Student: I keep looking at one methionine on this target. It sits at the very end of a helix, with a histidine just before it and a tyrosine just after, and I want to know what a binder should put against it. The target is a DUF1795 domain-containing protein from a Lachnospiraceae bacterium, and the binder is a nanobody. Here are the two chains I'm starting from.
Target sequence: MEVQAMENEWQRISCLGDQISLMLPFGWARPSDEVTEKKFPYHSKPQEIFADDSISRLMTFNMLEKQLQNQQVYPAIREIQKVIVHMYPESVREPARKIASGIGEAAYFSYITGGVKEDCGHIMFVVPVHEKMMLGSYHFPAAQLDGEREVFLEILQSMQIREAIEG
Starting binder: QVQLVESGGGLVRTGGSLRLSCAASGSLSSLVVTKWYRQAPGLQREWIATISSFDLTKYASSVEGRFTGSRENEETVYLYLNNLEPEDTAVYYCEVLDLLRDETYWGQGTQVTVSS

The two are predicted to dock like this:
């Protein structure tokens, strides 16, 4: 029996000022301002943040001004990998993959970085939203990578685009 | 032609704090990496921090927990220096790698002096 079929119901929530909606596992929420400021001090806060109760699994979303169309997701994620190589040259990285999301083409890759008490697992991904790049990041304990990849893919498949609001 | 200017250095007492700025004079792309280095008198230039265009940071062990980088936009990055010690006295430099343009820029440095 699949884990999602046995768990409490996932919830649909609005993301990035209602530009998209997506399903999140039960118990995930936007962290408090206090937790957010501690995790992202100064002006480093992502536009959208969701996490589990213990803040051990955390997903962020940022809309960038860079244009992105479906056919560009794979080249785009490859450029993101260059940033990760510069940031974490000793990380263990998996190849980038293109995949369908609930709102079109997406691309992602995973990597593992070292930590003091335990290694950290990461998935970075890009999705076109209204022809602009949505850059996402998911972090979790590295030992959970296989399971958390499945969670990530379910969230990605659940995405729905909202009609753009012209200003 | 893009030029980088570091600022925010100065004289501060042990335990004090400063905010350094690395600002570009022109436009950069949306995929940049800013690195901070410092050079104390008679020593080699030392990497201390890297800040990406997406809230990713990495620090040298000598400054982790005390220094924090943040990006205001593609052209401006801050480095917050907290709990400063005399050993932090150095000229601080920023380097910007523009990954979309395959270009690298350096600043001229800003002096930080930490007194007892």
């Amino acid at each position: 029996m699949e884990v999602q079929a046995m768990e409490n119901e996932w919830q649909r929530i609005s993301c990035l000022g209602d530009q998209i909606s997506l399903m999140l596992p039960f118990g995930w929420a936007r962290p408090s301002d206090e937790v957010t400021e501690k995790k992202f001090p100064y002006h480093s806060k992502p536009q959208e943040i969701f996490a589990d109760d213990s803040i051990s699994r955390l997903m962020t979303f940022n809309m960038l001004e860079k244009q992105l169309q479906n056919q560009q997701v794979y080249p785009a994620i490859r450029e993101i990998q260059k940033v990760i190589v510069h940031m974490y040259p000793e990380s263990v990285r998996e190849p980038a993959r293109k995949i369908a999301s609930g709102i079109g083409e997406a691309a992602y890759f995973s990597y593992i970085t070292g930590g003091v008490k335990e290694d950290c697992g990461h998935i970075m991904f890009v999705v076109p939203v209204h022809e602009k790049m949505m850059l996402g990041s998911y972090h979790f304990p590295a030992a959970q990578l296989d399971g958390e990849r499945e969670v990530f893919l379910e969230i990605l498949q659940s995405m729905q685009i909202r009609e753009a609001i012209e200003g | 032609q893009v030029q980088l200017v570091e600022s925010g250095g100065g004289l501060v007492r042990t335990g004090g704090s400063l905010r350094l700025s690395c600002a570009a004079s022109g436009s950069l792309s949306s995929l940049v990496v800013t690195k901070w280095y410092r050079q104390a008198p008679g020593l080699q230039r030392e990497w201390i921090a890297t800040i990406s265009s997406f809230d990713l940071t990495k620090y040298a062990s000598s400054v982790e927990g005390r220094f924090t980088g943040s990006r205001e936009n593609e052209e401006t990055v801050y480095l917050y220096l907290n709990n400063l010690e005399p050993e932090d006295t150095a000229v601080y430099y920023c380097e910007v790698l523009d990954l979309l343009r395959d270009e690298t820029y350096w600043g001229q440095g800003t002096q930080v002096t930490v007194s007892s």
Which residues meet at that site?

Tutor: Number each chain straight through from its first residue, rather than by an antibody scheme. Your methionine is then the target's Met87, with His86 and Tyr88 beside it. Everything here, shapes and rankings alike, comes from a structure prediction model, not from an experiment, and real binding could differ. In the modelled starting complex, the binder's second loop (CDR2) does much of the work. Its Phe54 lies among the target's Ile80, Val83, Met124 and Leu135, while its Thr50, Ser52 and Lys58 touch Met87. From CDR1, Val33 meets the target's Val83 and Lys35 meets His86. From CDR3, Leu99 also reaches Val83. At the edge, the framework residues Thr68, Ser70, Tyr80 and Asn82 gather around the target's Tyr42. This design is the first baseline.

Student: The first candidate carries three edits: leucine 31 to phenylalanine in CDR1, and phenylalanine 54 to tyrosine plus leucine 56 to phenylalanine in CDR2. How does it do?

Tutor: It is predicted to bind worse, so the baseline stays. Before the edits, Phe54 is buried among non-polar target residues, while Leu31 and Leu56 make only light contacts. Afterwards the model cannot place the three new side chains with confidence. Tyrosine does bring a polar hydroxyl to a greasy site, which may count against it, but the three edits came together and none can be blamed alone.

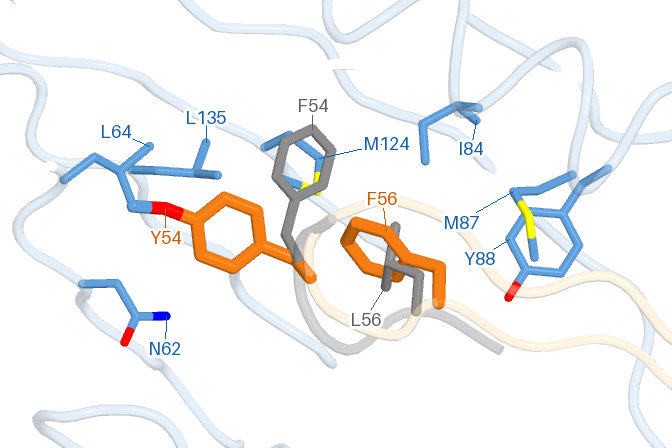
Phenylalanine 54 to tyrosine and leucine 56 to phenylalanine, with the old side chains gray, the new ones orange, and target residues including Met87, Tyr88 and Met124 blue. Dashes in these pictures mark polar contacts in a single prediction; the description keeps to bonds found in a majority of the models.

Student: Now a single edit, phenylalanine 54 to proline. What does the model make of it?

Tutor: This one is expected to hurt. Phe54 fills the space between the target's Ile80, Val83, Met124 and Leu135, and no reliable placement emerges for the proline. A likely reason is size: proline is much smaller and has no aromatic ring to cover those residues. The baseline is unchanged.

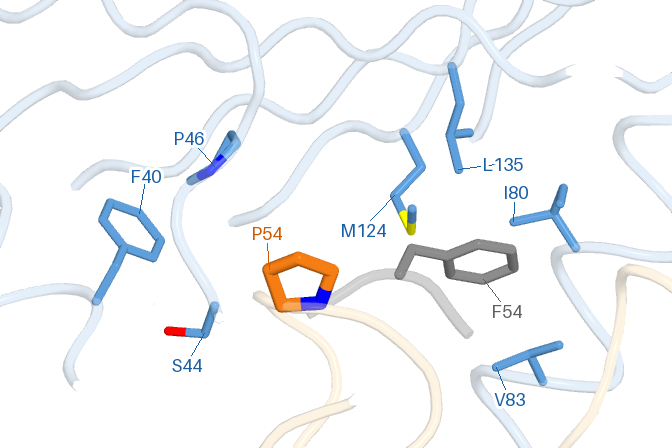
Phenylalanine 54 to proline, laid onto the earlier pose, near the target's Ile80, Val83, Met124 and Leu135.

Student: Two positions earlier, serine 52 to alanine. That only removes a hydroxyl group, so does it matter?

Tutor: It is predicted to bind far better, and alanine 52 joins the baseline. Ser52 sits against the target's Met87; Ala52 only grazes Met87 and Val83. The larger change is around it, because the whole pose shifts. Phe54 gives up Met124 and gains Glu79 and Met133, Leu31 now reaches Lys82, and Tyr80 lets go of Tyr42. Perhaps losing a polar group beside non-polar Met87 lets the loop settle differently, though the contacts don't prove it.

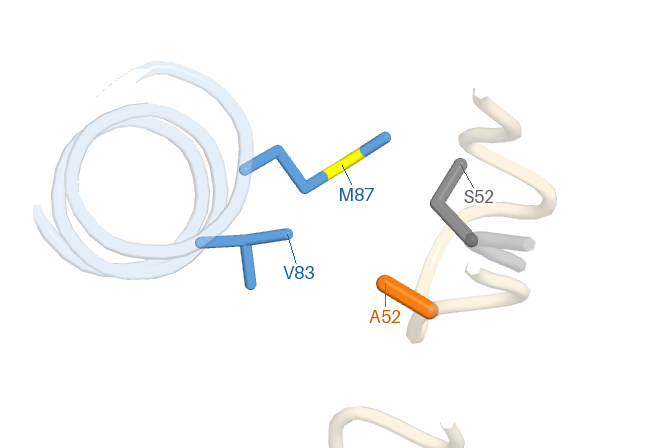
Serine 52 to alanine, beside the target's Val83 and Met87.

Student: On to CDR3: leucine 100 to lysine. The leucine has no steady contact with the target. Does a charge there change anything?

Tutor: It is predicted to bind better, and lysine 100 is carried forward. The new side chain forms a salt bridge with the target's Glu79, where the leucine had no lasting partner. Opposite charges attract, which is the simplest explanation. The neighbouring Leu99 also picks up contact with the target's Lys82.

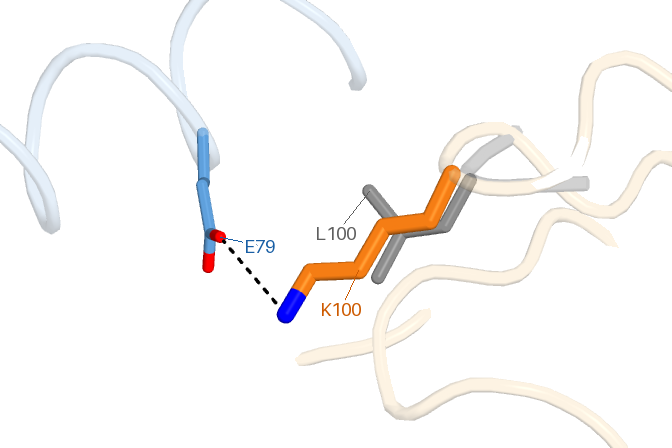
Leucine 100 to lysine, facing the target's Glu79.

Student: Back in CDR1, leucine 31 to tyrosine. In the current baseline, that leucine touches the target's Glu79 and Val83.

Tutor: It is predicted to bind far worse, so leucine 31 stays. The tyrosine reaches Lys66, Glu79 and Ile80 but leaves Val83. Its neighbours pay as well: Phe54 loses Val83 and Met133, and Leu56 loses Val83. A plausible reading is that the bulkier ring crowds the non-polar cluster next to it.

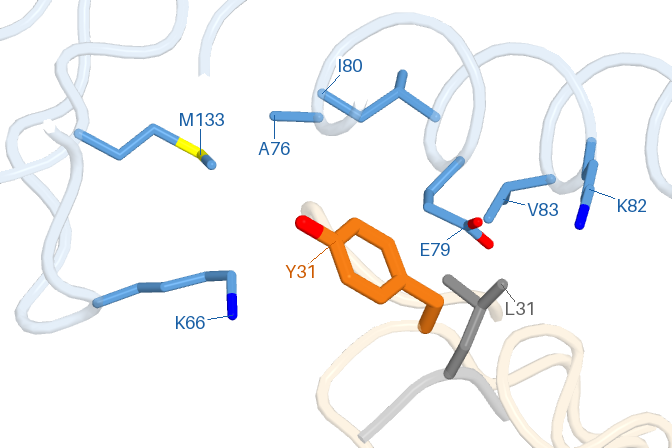
Leucine 31 to tyrosine, near the target's Lys66, Glu79, Ile80 and Val83.

Student: And leucine 97 to isoleucine, in CDR3?

Tutor: Hardly any difference is predicted, and the baseline keeps its leucine. Leu97 brushes the target's His86, and isoleucine touches the same residue a little more firmly. The two side chains are equal in size and equally non-polar, so a neutral result is unsurprising.

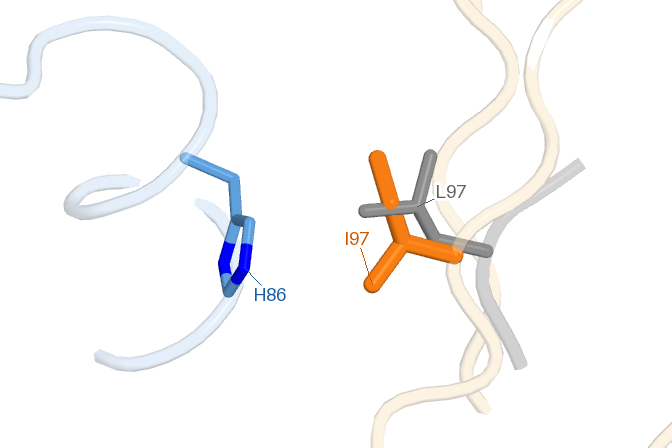
Leucine 97 to isoleucine, beside the target's His86.

Student: What about phenylalanine 54 to methionine? It is still large and non-polar.

Tutor: Even so, it is predicted to bind far worse. In the baseline, Phe54 spans Lys66, Glu79, Ile80, Val83 and Met133 on the target. Methionine keeps Ile80 and Met133 and adds Leu64, but loses the other three. Being greasy does not seem to be enough here; the broad, rigid ring probably covers the site better than a thin, flexible chain. Phenylalanine remains.

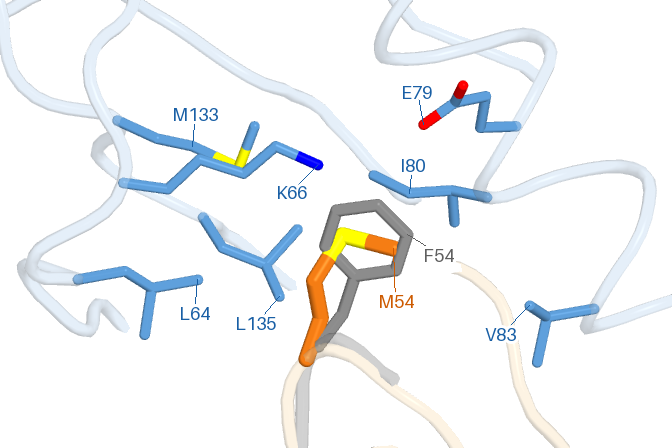
Phenylalanine 54 to methionine, among target residues including Lys66, Glu79, Ile80, Val83 and Met133.

Student: Next, leucine 56 to tyrosine. The leucine lies against the target's Val83, Met87 and Met124.

Tutor: That edit is expected to hurt badly, although it looks rich in contacts. Tyr56 keeps Met87 and Met124, adds Ile84 and Tyr88, and hydrogen-bonds to the target's Tyr111. But it leaves Val83, Phe54 loses Met133, and the binder's Lys100 ends up close to the target's Lys66, where like charges repel. The larger side chain may be displacing its neighbours. The baseline does not move.

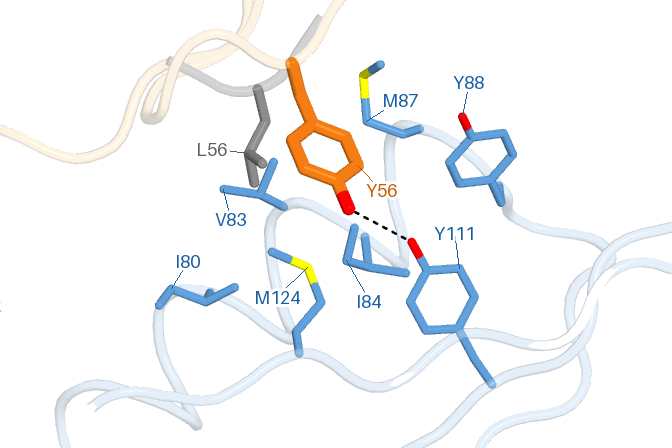
Leucine 56 to tyrosine, near target residues including Val83, Met87, Tyr88, Tyr111 and Met124.

Student: Then lysine 35 to arginine, in CDR1. Same charge, different shape.

Tutor: The model sees the two as about equal, so lysine stays. Lys35 lightly touches the target's His86, whereas the arginine side chain hydrogen-bonds to the backbone of that same residue. Since the positive charge is kept, little changes overall, and the added bond brings no predicted gain.

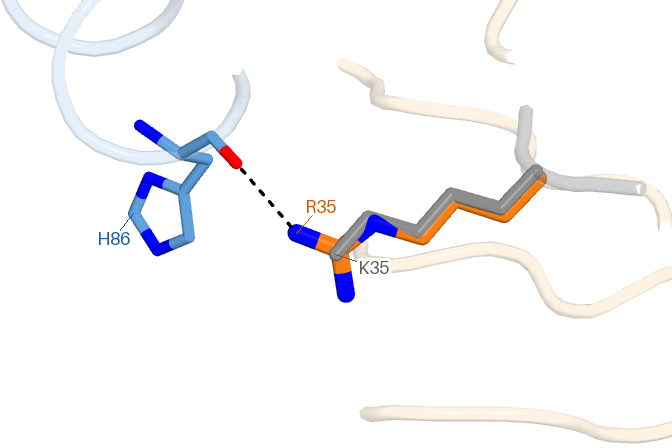
Lysine 35 to arginine, at the target's His86.

Student: Position 54 again: phenylalanine to arginine. Could it pair with Glu79?

Tutor: It doesn't, and the candidate is predicted to bind far worse. The pose shifts, and Arg54 ends up against the target's Ser44, away from everything Phe54 was covering. Leu56 loses Val83 and Met124, and Leu99 loses His86. Lys35 gains a hydrogen bond to His86, but that evidently doesn't compensate. A charged side chain is probably a poor match for a largely non-polar site. Phenylalanine 54 is kept.

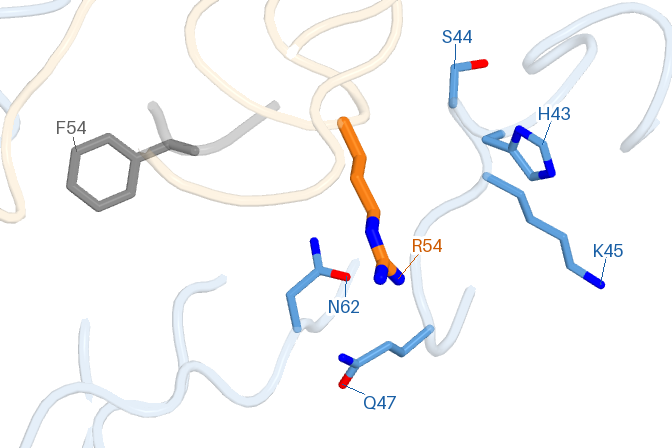
Phenylalanine 54 to arginine, with the old binder laid onto the new pose, near the target's His43, Ser44 and Lys45.

Student: And alanine 52 to arginine?

Tutor: This is expected to hurt a great deal. Ala52 only grazes the target's Val83 and Met87, and the model has no trustworthy position for the arginine. My inference is that a long, charged side chain has no good place where a very small one sat. The alanine stays.

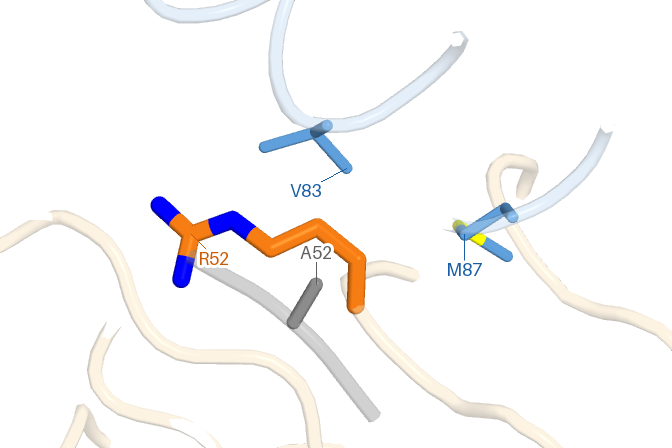
Alanine 52 to arginine, beside the target's Val83 and Met87.

Student: Lysine 58 to serine looks costly to me, since the lysine side chain hydrogen-bonds to the backbone of Met87 and also lies against Met87 and Tyr88.

Tutor: Yet the prediction is roughly level, and the baseline keeps lysine. Serine drops the hydrogen bond and only skims those two residues. Meanwhile, the binder's Lys35 gains a hydrogen bond to the backbone of the target's His86, which may offset the loss.

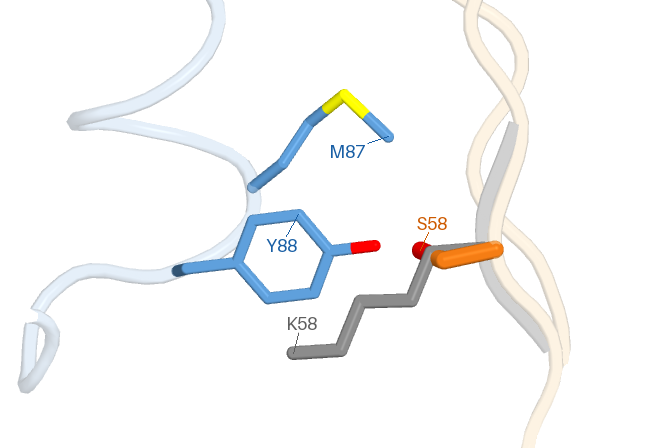
Lysine 58 to serine, near the target's Met87 and Tyr88.

Student: A triple edit now: threonine 50 to serine, leucine 56 to tyrosine, and leucine 99 to isoleucine.

Tutor: Together they are predicted to bind worse. Ser50 sits more firmly on the target's Met87 than Thr50 did. Tyr56 gains Ile84 and Tyr88 but loses Val83 and Met87, and Ile99 keeps Lys82 and His86 but loses Val83. Phe54 again gives up Met133. Leucine 56 to tyrosine is already predicted to hurt by itself, so it may well contribute; the other two edits cannot be judged from this. Nothing is carried forward.

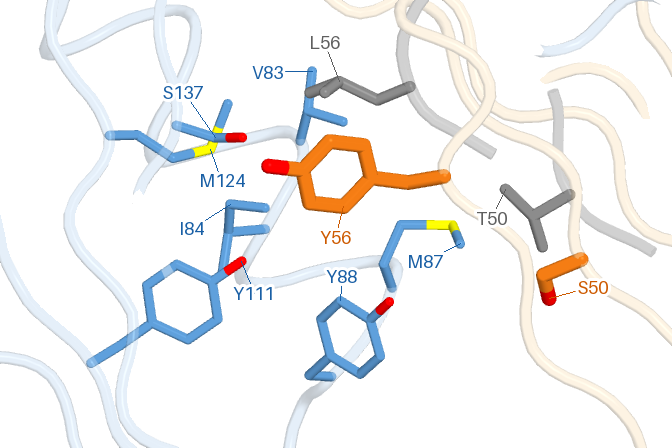
Threonine 50 to serine and leucine 56 to tyrosine, near target residues including Val83, Met87, Tyr88 and Met124.

Student: If tyrosine is too big at 56, what about leucine 56 to valine?

Tutor: That is also predicted to bind far worse. Valine holds Val83 and Met87 and gains Ile84, but no longer reaches the target's Met124, and Leu99 loses Lys82. Valine is a shorter non-polar side chain, so it probably fills the space less well. Leucine stays.

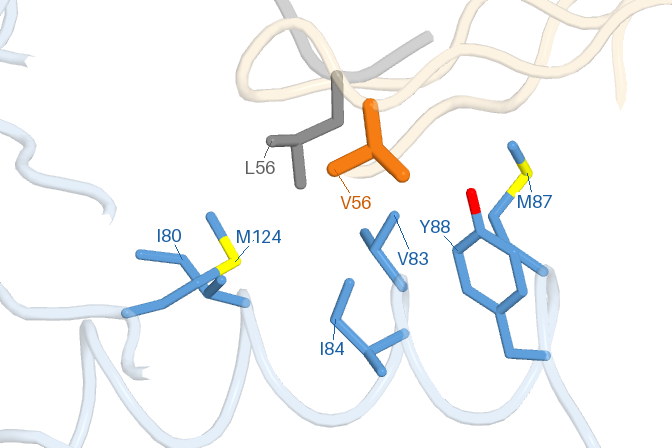
Leucine 56 to valine, near the target's Val83, Ile84, Met87 and Met124.

Student: Three edits in CDR1: serine 30 to aspartate, leucine 31 to isoleucine, and valine 33 to alanine.

Tutor: As a set, they are predicted to bind worse. Asp30 forms a salt bridge with the target's Lys66 but also sits near Glu79, which shares its negative charge. Ile31 keeps Glu79 and loses Val83, while Ala33 barely meets His86. The weaker non-polar contact may outweigh the salt bridge, but no single edit can be singled out. The baseline holds.

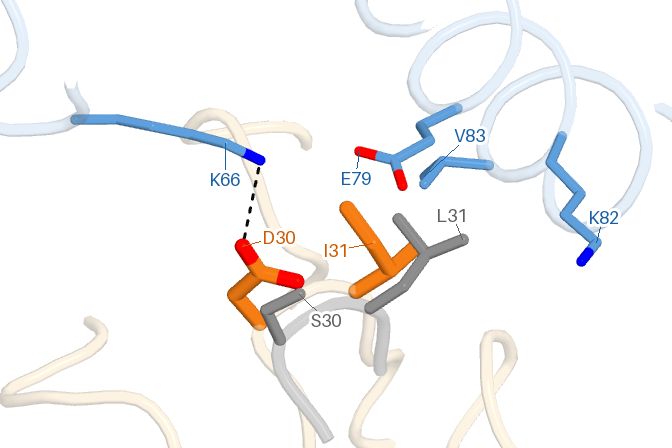
Serine 30 to aspartate and leucine 31 to isoleucine, near the target's Lys66, Glu79, Lys82 and Val83.

Student: Serine 30 to aspartate returns, this time with lysine 58 to arginine and arginine 101 to lysine.

Tutor: This combination is predicted to bind better, and all three edits enter the baseline. Asp30 again pairs with the target's Lys66, now without the clash of charge at Glu79. Arg58 keeps what Lys58 had: the hydrogen bond to the backbone of Met87, and contact with Met87 and Tyr88. Residue 101 has no steady contact before or after. Val33 and Lys35 also gain contacts at His86. The new salt bridge is a reasonable candidate for the cause, but the edits were not separated.

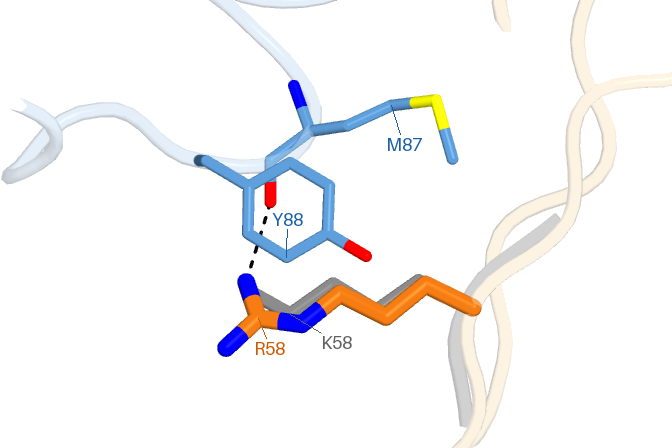
Lysine 58 to arginine, at the target's Met87 and Tyr88.

Student: And leucine 31 to aspartate, phenylalanine 54 to isoleucine, and leucine 99 to tryptophan, all together?

Tutor: That is predicted to bind far worse, and the baseline stands. Those three residues cover much of the site between them, including the target's Glu79, Val83 and His86, and none of the replacements settles into a dependable position. An aspartate at 31 would put a negative charge where the leucine touches Glu79, which may be part of the trouble, but the shares cannot be divided.

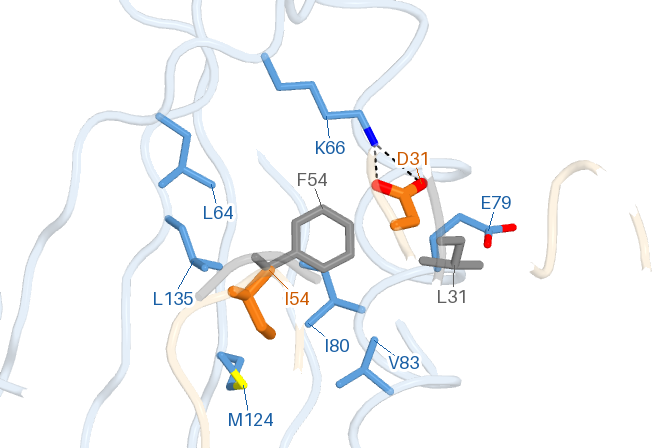
Leucine 31 to aspartate and phenylalanine 54 to isoleucine, near target residues including Lys66, Glu79, Val83 and Met133.

Student: So which design comes out on top?

Tutor: The baseline after the aspartate 30, arginine 58 and lysine 101 edits, which also carries alanine 52 and lysine 100. It is predicted to bind far better than the starting design.
Final binder: QVQLVESGGGLVRTGGSLRLSCAASGSLSDLVVTKWYRQAPGLQREWIATIASFDLTRYASSVEGRFTGSRENEETVYLYLNNLEPEDTAVYYCEVLDLKKDETYWGQGTQVTVSS

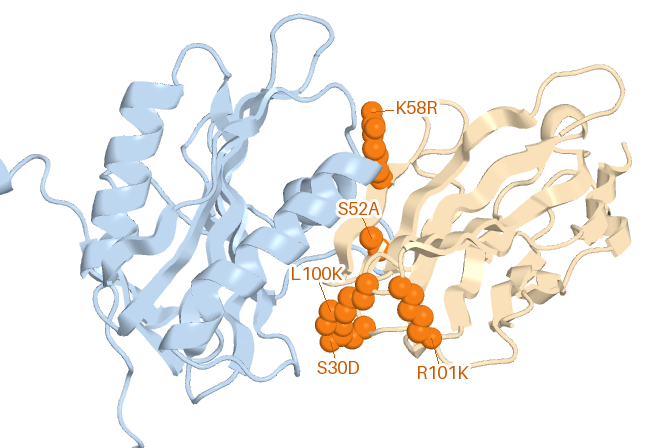
The whole final complex, with the target pale blue, the binder pale orange, and the side chains that differ from the start shown as orange spheres.

Student: What, then, does this target want from a binder?

Tutor: Above all, the predictions favor a non-polar core in the right shapes. Position 54 wants phenylalanine: proline, methionine and arginine are each expected to hurt alone, and tyrosine and isoleucine appear only in groups that do worse. Position 56 wants leucine, since tyrosine and valine both fall well short. Leucine also looks best at 31, where tyrosine fails alone and the other replacements were tried only in company. Leucine 99 belongs to the same core, though it was never tested by itself.

Beside Met87, position 52 should stay small: alanine beats serine, and arginine does badly. Around the core, charge should be matched to the target. Lysine 100 facing Glu79 has the clearest support. Aspartate 30 facing Lys66 is promising but unproven, having appeared in one better group and one worse. Some positions are forgiving: 35 accepts lysine or arginine, 97 leucine or isoleucine, and 58 lysine or serine, with arginine there known only from a successful group.

What to avoid is bulk or charge forced into the core, and judging an edit by the contacts it adds. Tyrosine 56 gains several, including a hydrogen bond, and is still predicted to bind far worse.